Q: The target is a cytochrome b5 heme-binding domain-containing protein from leotiomyceta.

Target sequence: MDYVEQRMAEQAARYTPRTLLPFDGRDGRQVYLAVRGRVFDVSSGRNFYGPGGPYENFAGRDASRGLACGSFDEDMLTKDLDGPLDTLADLGPDELEALQGWEERFSEKYDVVGRLVAVADFDAAAADSKSE

Starting minibinder: MSEEEIAELFREKIEEIFEFLRKRGGEQEIRLAEFLEKMRKEEKIGYNSEPFLMAYDRYERFRQ

Folding the sequences together gives this model.
Amino acid sequence: MDYVEQRMAEQAARYTPRTLLPFDGRDGRQVYLAVRGRVFDVSSGRNFYGPGGPYENFAGRDASRGLACGSFDEDMLTKDLDGPLDTLADLGPDELEALQGWEERFSEKYDVVGRLVAVADFDAAAADSKSE
Amino acid sequence: MSEEEIAELFREKIEEIFEFLRKRGGEQEIRLAEFLEKMRKEEKIGYNSEPFLMAYDRYERFRQ
């Protein structure tokens, strides 16, 4: 196991939909959003994703469905922040291909700062760590 | 797709996208149209292509 892999694992944080929400660019905060389970720091795109920007509704949110469907309607956003993640199980191949393309594009431009997990999965992982 | 290819697509499609966004008329659509018009004026599409590509993707799905 090399040093770089260890450093990346230490930098990878887990966010739930609720703990991701504050990263909306207000009060000097970074702008984060999630794409296909990866949380990106999109602060360099604050003019677009930050307060007042055309896609500000995705700031601090899981943007996966919106990007897959080409929509930023409210229905694209997770309603229950303490519930399960959007599985995208209803989406077809064209939507999933589009989403994969967006994830690749975000990966080329923005830093990954963590992973998006459901509260239940976050709590389960914490319990496992304590058992060790 | 290269930045040059994206810029050419923008020039080809931007007027249709403006019409699409303005016809919908929501606050976010108007902000996006204004953002894209500024990018066109400043000829910066190659540097920040995702706002255009997101608008184009939405427009193409609407058109179908």
């Amino acid at each position: 196991m090399d040093y770089v892999e260890q450093r990346m694992a230490e930098q990878a944080a887990r966010y739930t939909p609720r703990t991701l929400l504050p990263f909306d660019g207000r009060d000097g905060r970074q702008v984060y959003l999630a794409v296909r389970g990866r949380v990106f720091d999109v602060s360099s795109g604050r003019n677009f994703y930050g307060p007042g920007g055309p896609y500000e509704n995705f700031a601090g949110r899981d943007a996966s469905r919106g990007l897959a469907c080409g929509s930023f309607d409210e229905d694209m956003l997770t309603k229950d922040l303490d519930g399960p993640l959007d599985t995208l199980a209803d989406l077809g191949p064209d939507e999933l291909e589009a989403l994969q393309g967006w994830e690749e594009r975000f990966s080329e431009k923005y830093d990954v700062v963590g992973r998006l997990v459901a509260v239940a999965d976050f709590d389960a992982a914490a319990a496992d760590s304590k058992s060790e | 797709m290269s930045e040059e290819e994206i810029a050419e697509l923008f020039r080809e499609k931007i007027e249709e996208i403006f019409e699409f966004l303005r016809k919908r008329g929501g606050e976010q659509e108007i902000r996006l149209a204004e953002f894209l018009e500024k990018m066109r004026k400043e000829e910066k599409i190659g540097y920040n292509s995702e706002p255009f590509l997101m608008a184009y993707d939405r427009y193409e799905r609407f058109r179908q």

A: Every structure and effect described here is a computer prediction, not a measurement.

Q: The first variant combines Glu29→Arg, Leu32→Phe, Tyr47→Leu and Glu50→Lys. Binder Glu29 and Tyr47 have no lasting contacts, Leu32 touches target Pro54 and Tyr55, and Glu50 bonds to target Tyr49, Tyr110 and Lys109. Is predicted binding weaker or stronger?

A: Weaker, with no reliable placement on the target. Lys50 would put a positive charge beside target Lys109, a plausible cause, though any of the mutations could contribute. The starting design remains the template.

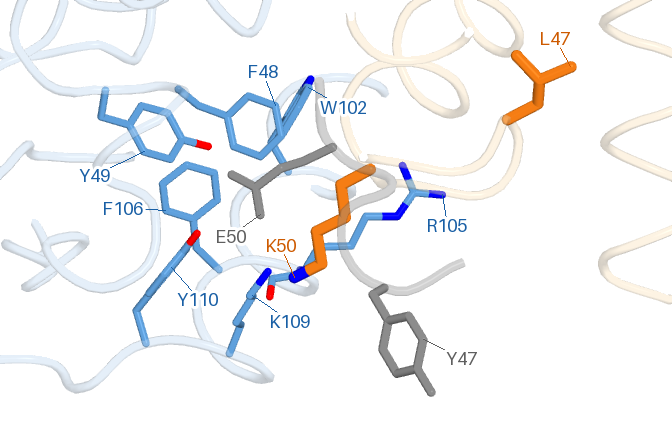
Glu50→Lys and Tyr47→Leu near target Tyr49, Lys109 and Tyr110, with old side chains gray, new ones orange and target residues blue. Throughout, dashed lines are the polar contacts of just the one model drawn; the description keeps to bonds found in a majority of the models.

Q: Binder Phe62 makes no consistent contact. If I introduce Phe62→Tyr, does predicted binding go down?

A: No, it holds steady. The added hydroxyl finds no regular partner, and the template keeps Phe62.

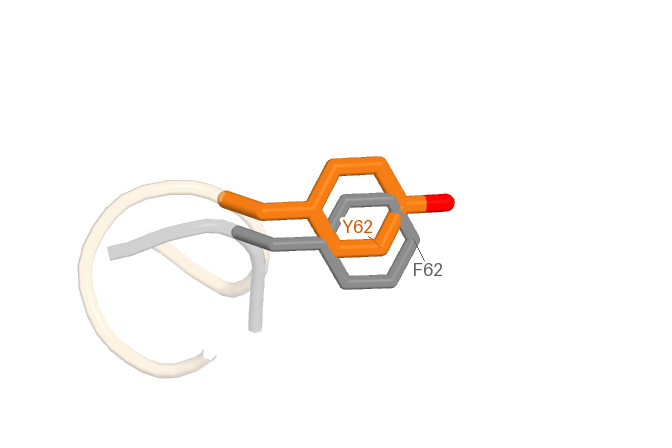
Phe62→Tyr, with no target residue close enough to draw.

Q: Binder Arg31 pairs with target Glu56 and the Gly52–Gly53 backbone, Leu53 touches target Trp102 and Arg105, Ala55 grazes target Tyr55, and Arg61 meets target Ala68 and Cys69. Is predicted binding enhanced by Arg31→His, Leu53→Gln, Ala55→Tyr and Arg61→Lys together?

A: No, diminished, and the binder's position becomes uncertain. Shorter, mostly neutral histidine may lose the Glu56 salt bridge, but the effects cannot be separated.

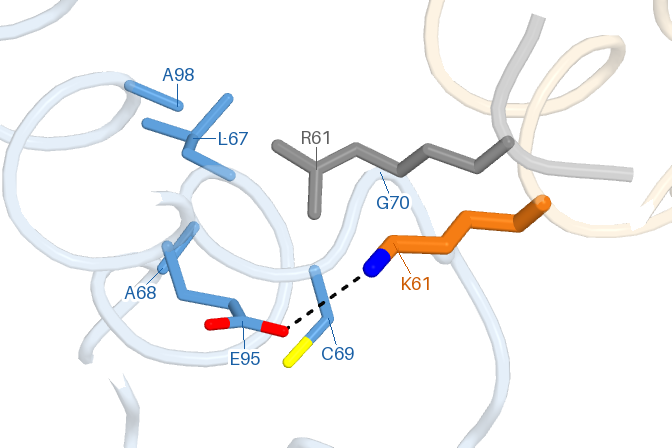
Arg61→Lys near target Ala68, Cys69 and Glu95.

Q: Binder Arg58 lies against target Gly70 and Phe72. If Arg58→Tyr were the only difference, would predicted binding remain the same?

A: No, it would increase. Tyrosine touches the same residues, and its ring probably suits a glycine and an aromatic neighbor better than a flexible, charged chain does. Binder Leu32 also reaches Phe72, and binder Asp57 hydrogen-bonds to target Trp102. This becomes the template.

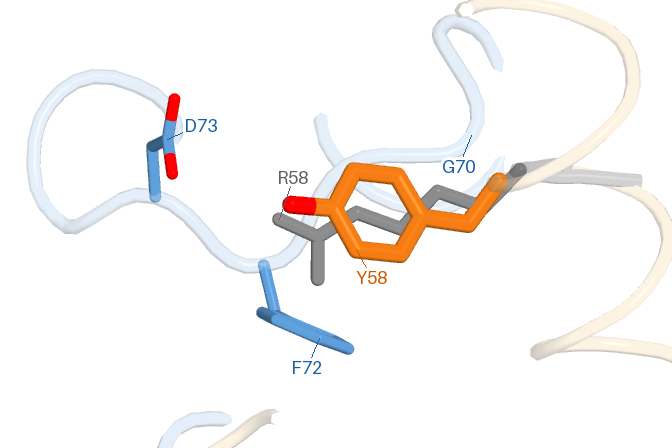
Arg58→Tyr beside target Gly70 and Phe72.

Q: Binder Arg61 now touches target Cys69 and hydrogen-bonds to its backbone. Weaker or stronger: the binder with Arg61→Lys?

A: Neither, by prediction. Lysine stays against Cys69 and trades the hydrogen bond for a salt bridge to target Glu95, apparently an even exchange. Arg61 stays.

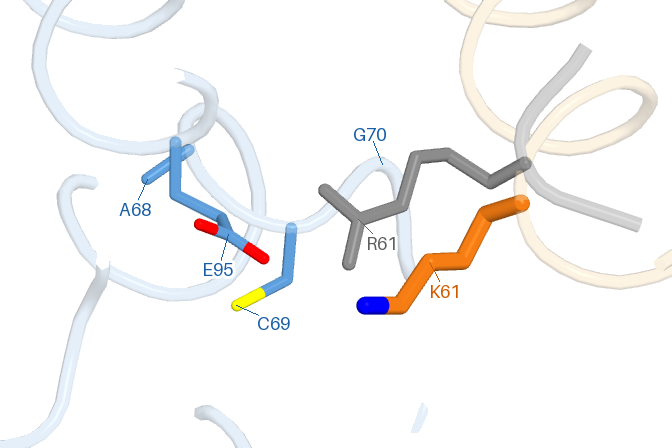
Arg61→Lys among target Cys69, Gly70 and Glu95.

Q: Binder Tyr47 has no regular partner, Pro51 touches target Phe48, the backbones of Pro51 and Ala55 bond to target Tyr55, and Asp57 bonds to target Trp102. If I introduce Tyr47→Met, Pro51→His, Ala55→Leu and Asp57→Phe, does binding go down?

A: Yes, it is predicted to drop. His51 touches target Phe48 and Tyr49, Phe57 meets Trp102, Leu55 only brushes Tyr55, and Met47 finds nothing. Those hydrogen bonds disappear, along with one from binder Gln28 to target Asn57. The losses may outweigh the new packing, but no single mutation can be blamed.

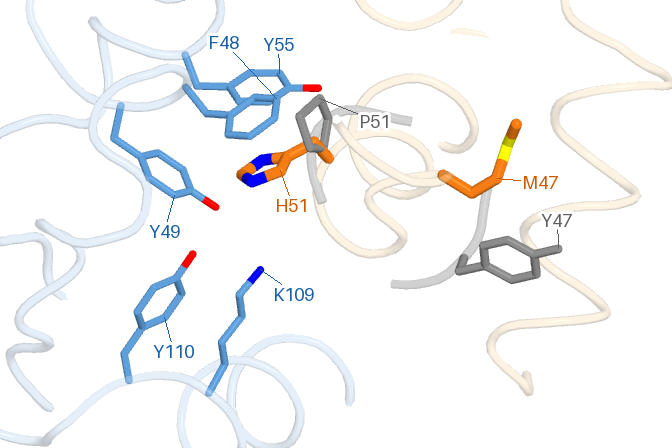
Pro51→His and Tyr47→Met near target Phe48, Tyr49 and Lys109.

Q: Is binding enhanced by Asp57→Phe alone, replacing that hydrogen-bond partner of target Trp102?

A: No, it is essentially unaltered in the prediction. The ring leans on Trp102, perhaps compensating for the lost bond. The previous decline therefore seems to require the other mutations. The template keeps Asp57.

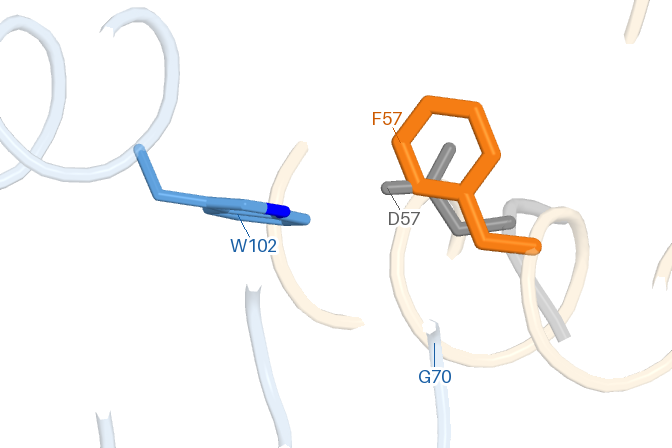
Asp57→Phe beside target Trp102 and Gly70.

Q: Binder Gln28 bonds to target Pro54 and Asn57, Leu32 touches target Pro54, Tyr55 and Phe72, and Asn48 has no stable contact. Binder Met54 sits among target Tyr49, Tyr55, Leu67, Trp102 and Phe106. With Gln28→Asn, Leu32→Ala, Asn48→Tyr and Met54→Ile, would predicted binding remain the same?

A: No, it would decrease, and no convincing complex emerges. Shortening the side chains at 32 and 54 could loosen the hydrophobic contacts, though this variant isolates neither.

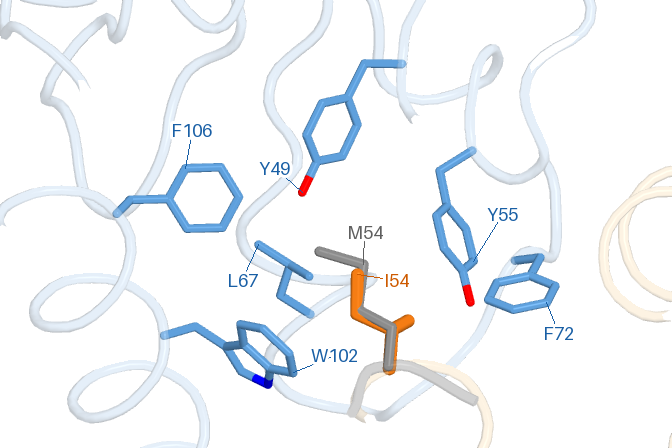
Met54→Ile among target Tyr49, Tyr55, Leu67, Trp102 and Phe106.

Q: Binder Phe35 covers target Asn47, Phe48 and Pro54. Weaker or stronger with Phe35→Arg?

A: Weaker, according to the prediction. Arginine retains only Pro54, and binder Gln28 loses its bond to that residue's backbone. A charged chain seems a poor substitute for a ring on this largely nonpolar patch.

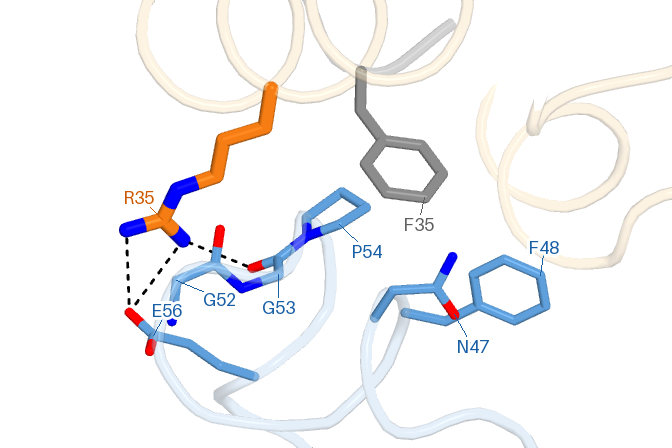
Phe35→Arg near target Asn47, Phe48 and Pro54.

Q: Binder Met54 occupies the pocket lined by target Tyr49, Tyr55, Leu67, Trp102 and Phe106. If I introduce Met54→Phe, does predicted binding go down?

A: No, it holds steady. The ring keeps Tyr55 and Trp102 but gives up the rest for target Gly70, Ser71 and Phe72. The new contacts apparently offset the lost ones. Met54 stays.

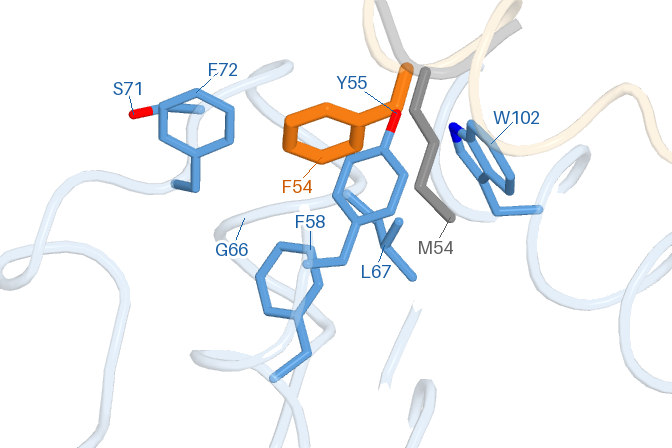
Met54→Phe near target Tyr55, Ser71, Phe72 and Trp102.

Q: Is binding enhanced by Arg61→His, at the binder position that touches and hydrogen-bonds to target Cys69?

A: No, predicted binding is essentially unaltered. Histidine preserves the backbone bond with less packing. Given the lysine result, this position seems to accept various polar side chains. The template is unchanged.

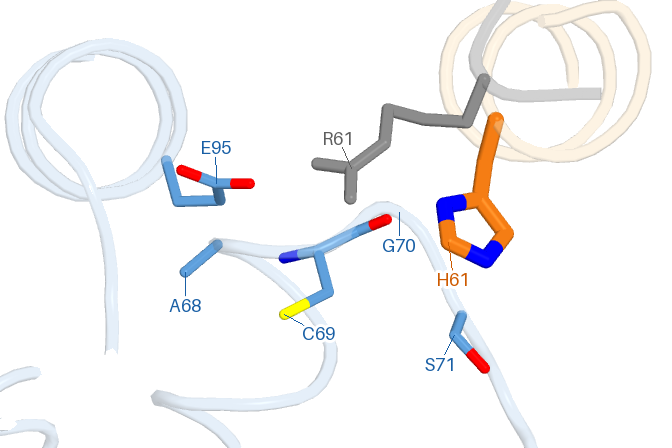
Arg61→His near target Ala68, Cys69 and Gly70.

Q: Binder Glu50 touches target Phe48, hydrogen-bonds to Tyr49 and Tyr110, and forms a salt bridge with Lys109. If Glu50→Ser were the only difference, would predicted binding remain the same?

A: No, it would decrease, and the binder no longer docks with any certainty. Serine is uncharged and probably too short to bridge these partners, which points to Glu50 as an anchor.

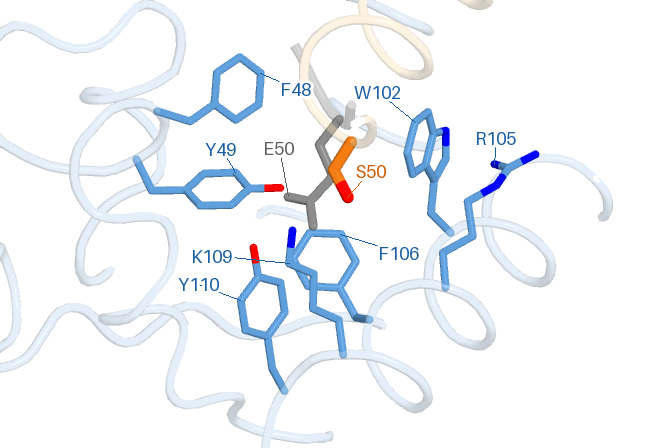
Glu50→Ser near target Tyr49, Lys109 and Tyr110.

Q: Binder Phe62 still lacks a lasting contact, but the template now carries Tyr58. Weaker or stronger with Phe62→Tyr?

A: Stronger, in this prediction. Tyr62 hydrogen-bonds to the backbone of target Cys69 and rests against Ser71, although binder Asp57 loses its bond to target Trp102. The same mutation was neutral before, so Tyr58, a helical turn away, may position the hydroxyl to reach this loop. Tyr62 joins the template.

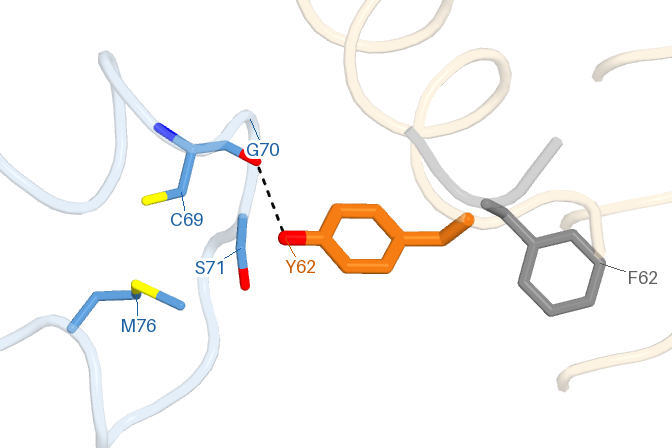
Phe62→Tyr beside target Cys69, Gly70 and Ser71.

Q: Binder Leu32 now nestles against target Phe48, Pro54 and Tyr55. If I introduce Leu32→Ala, does predicted binding go down?

A: Yes, it drops. Alanine touches only target Phe72, and binder Met54 loses target Phe48. A methyl group is probably too small to fill the space leucine occupies.

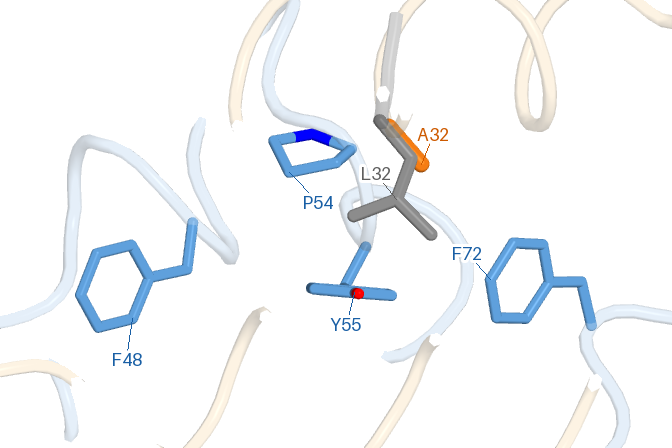
Leu32→Ala near target Phe48, Pro54, Tyr55 and Phe72.

Q: Binder Pro51 touches only target Phe48. Is predicted binding enhanced by the Pro51→Phe variant?

A: Yes, enhanced. Phenylalanine contacts both Phe48 and Tyr49 on the target, plausibly burying more aromatic surface. Histidine reached the same pair in a weaker variant, but it is more polar and came with other mutations. Phe51 enters the template.

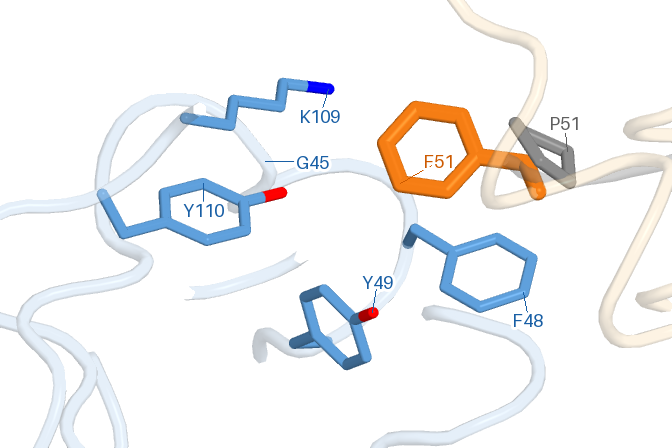
Pro51→Phe beside target Phe48 and Tyr49.

Q: Binder Met54 now contacts target Phe48, Tyr49, Tyr55, Leu67, Trp102 and Phe106. If Met54→Ile were the only difference, would predicted binding remain the same?

A: No, it would decrease. Isoleucine loses Tyr55 and Phe106, and binder Leu32 also parts from Tyr55. Since phenylalanine was tolerated without reaching Phe106, the likely trouble is isoleucine's short, branched shape, which offers no comparable replacement contacts.

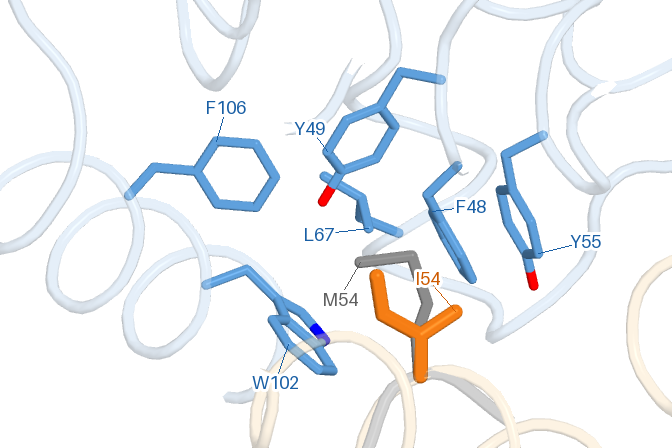
Met54→Ile among target Phe48, Tyr55, Trp102 and Phe106.

Q: Binder Gln28 bonds to target Pro54 and Asn57 and touches Phe72, while binder Glu27, Lys44 and Ile45 make no consistent contacts. Weaker or stronger with Glu27→Lys, Gln28→Asn, Lys44→Leu and Ile45→Leu?

A: Stronger, as predicted. Asn28 lies against Pro54 and Phe72 without the hydrogen bonds, Lys27 just grazes target Glu56, and neither leucine engages the target. Binder Arg31 gains a backbone bond to target Gly52. Removing a negative charge near Glu56 might help, but the contacts do not clearly explain the gain or credit any one mutation. All four enter the template.

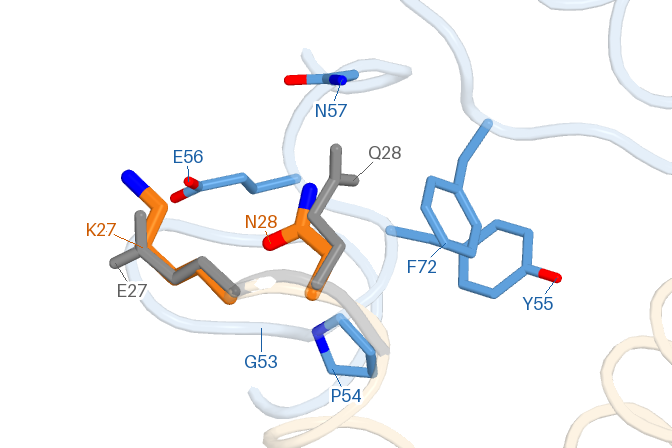
Gln28→Asn and Glu27→Lys near target Pro54, Glu56, Asn57 and Phe72.

Q: Binder Leu32 touches target Phe48, Pro54 and Tyr55, and Glu50 bonds to target Tyr49, Lys109 and Tyr110. Binder Phe51 meets target Phe48 and Tyr49, and Tyr58 meets target Phe72. If I introduce Leu32→Pro, Glu50→Asn, Phe51→Asn and Tyr58→Ile, does predicted binding go down?

A: Yes, it drops sharply, leaving no dependable binding arrangement. The variant removes an anchoring charge and two aromatic rings, and puts proline within a helix. Each could hurt, but their shares are unknown.

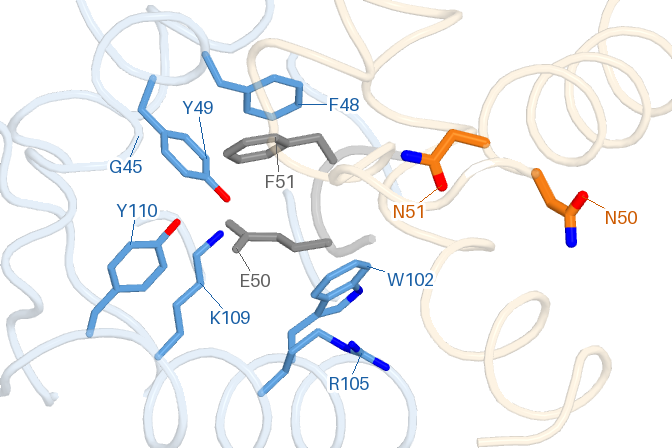
Glu50→Asn and Phe51→Asn, laid onto the template's pose, near target Phe48, Tyr49, Lys109 and Tyr110.

Q: In the updated template, binder Met54 still spans target Phe48, Tyr49, Tyr55, Leu67, Trp102 and Phe106. Is predicted binding enhanced by Met54→Ile here?

A: No, diminished again. Isoleucine misses Leu67 and Phe106 this time, and binder Leu32 again loses target Tyr55. The details differ, but both cases suggest insufficient reach. Met54 stays.

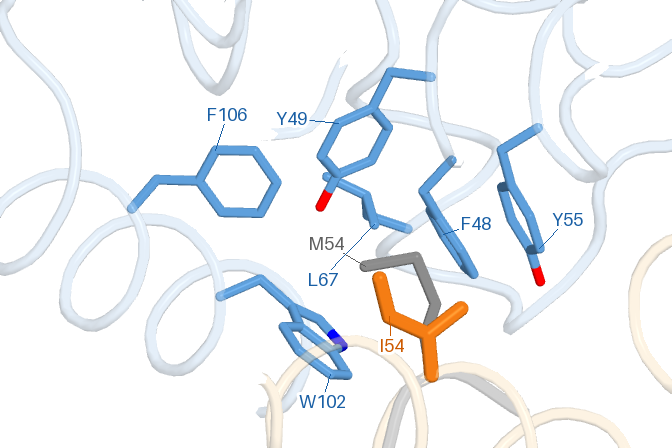
Met54→Ile near target Tyr55, Leu67, Trp102 and Phe106.

Q: Which design is best overall?

A: The template carrying Glu27→Lys, Gln28→Asn, Lys44→Leu, Ile45→Leu, Pro51→Phe, Arg58→Tyr and Phe62→Tyr. It is predicted to bind far better than the starting design, with a confidently modelled interface.

Final sequence: MSEEEIAELFREKIEEIFEFLRKRGGKNEIRLAEFLEKMRKEELLGYNSEFFLMAYDYYERYRQ

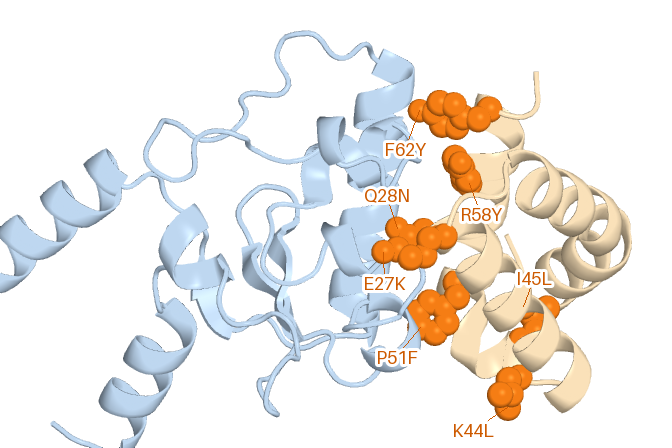
The final complex, with the target pale blue, the binder pale orange and side chains that differ from the start as orange spheres.

Q: What does this target want from a binder?

A: The predictions favor hydrophobic packing from the binder's second and third helices, edged by polar anchors. Binder position 54 needs a side chain with reach, methionine or phenylalanine, near target Tyr55 and Trp102. Binder Leu32, Phe35 and Phe51 cover target Phe48, Tyr49, Pro54 and Tyr55 between them. Binder Tyr58 suits target Phe72, and with it present, Tyr62 can bond to the target's Cys69 backbone.

Among the polar contacts, binder Glu50 appears to supply the charge and length needed for target Tyr49, Lys109 and Tyr110. Binder Arg31 pairs with target Glu56, though it was never changed alone. Binder positions 57 and 61 are more forgiving.

The predictions argue against shrinking binder position 32, putting arginine at 35 or isoleucine at 54, and replacing the glutamate at 50 with a short, neutral side chain.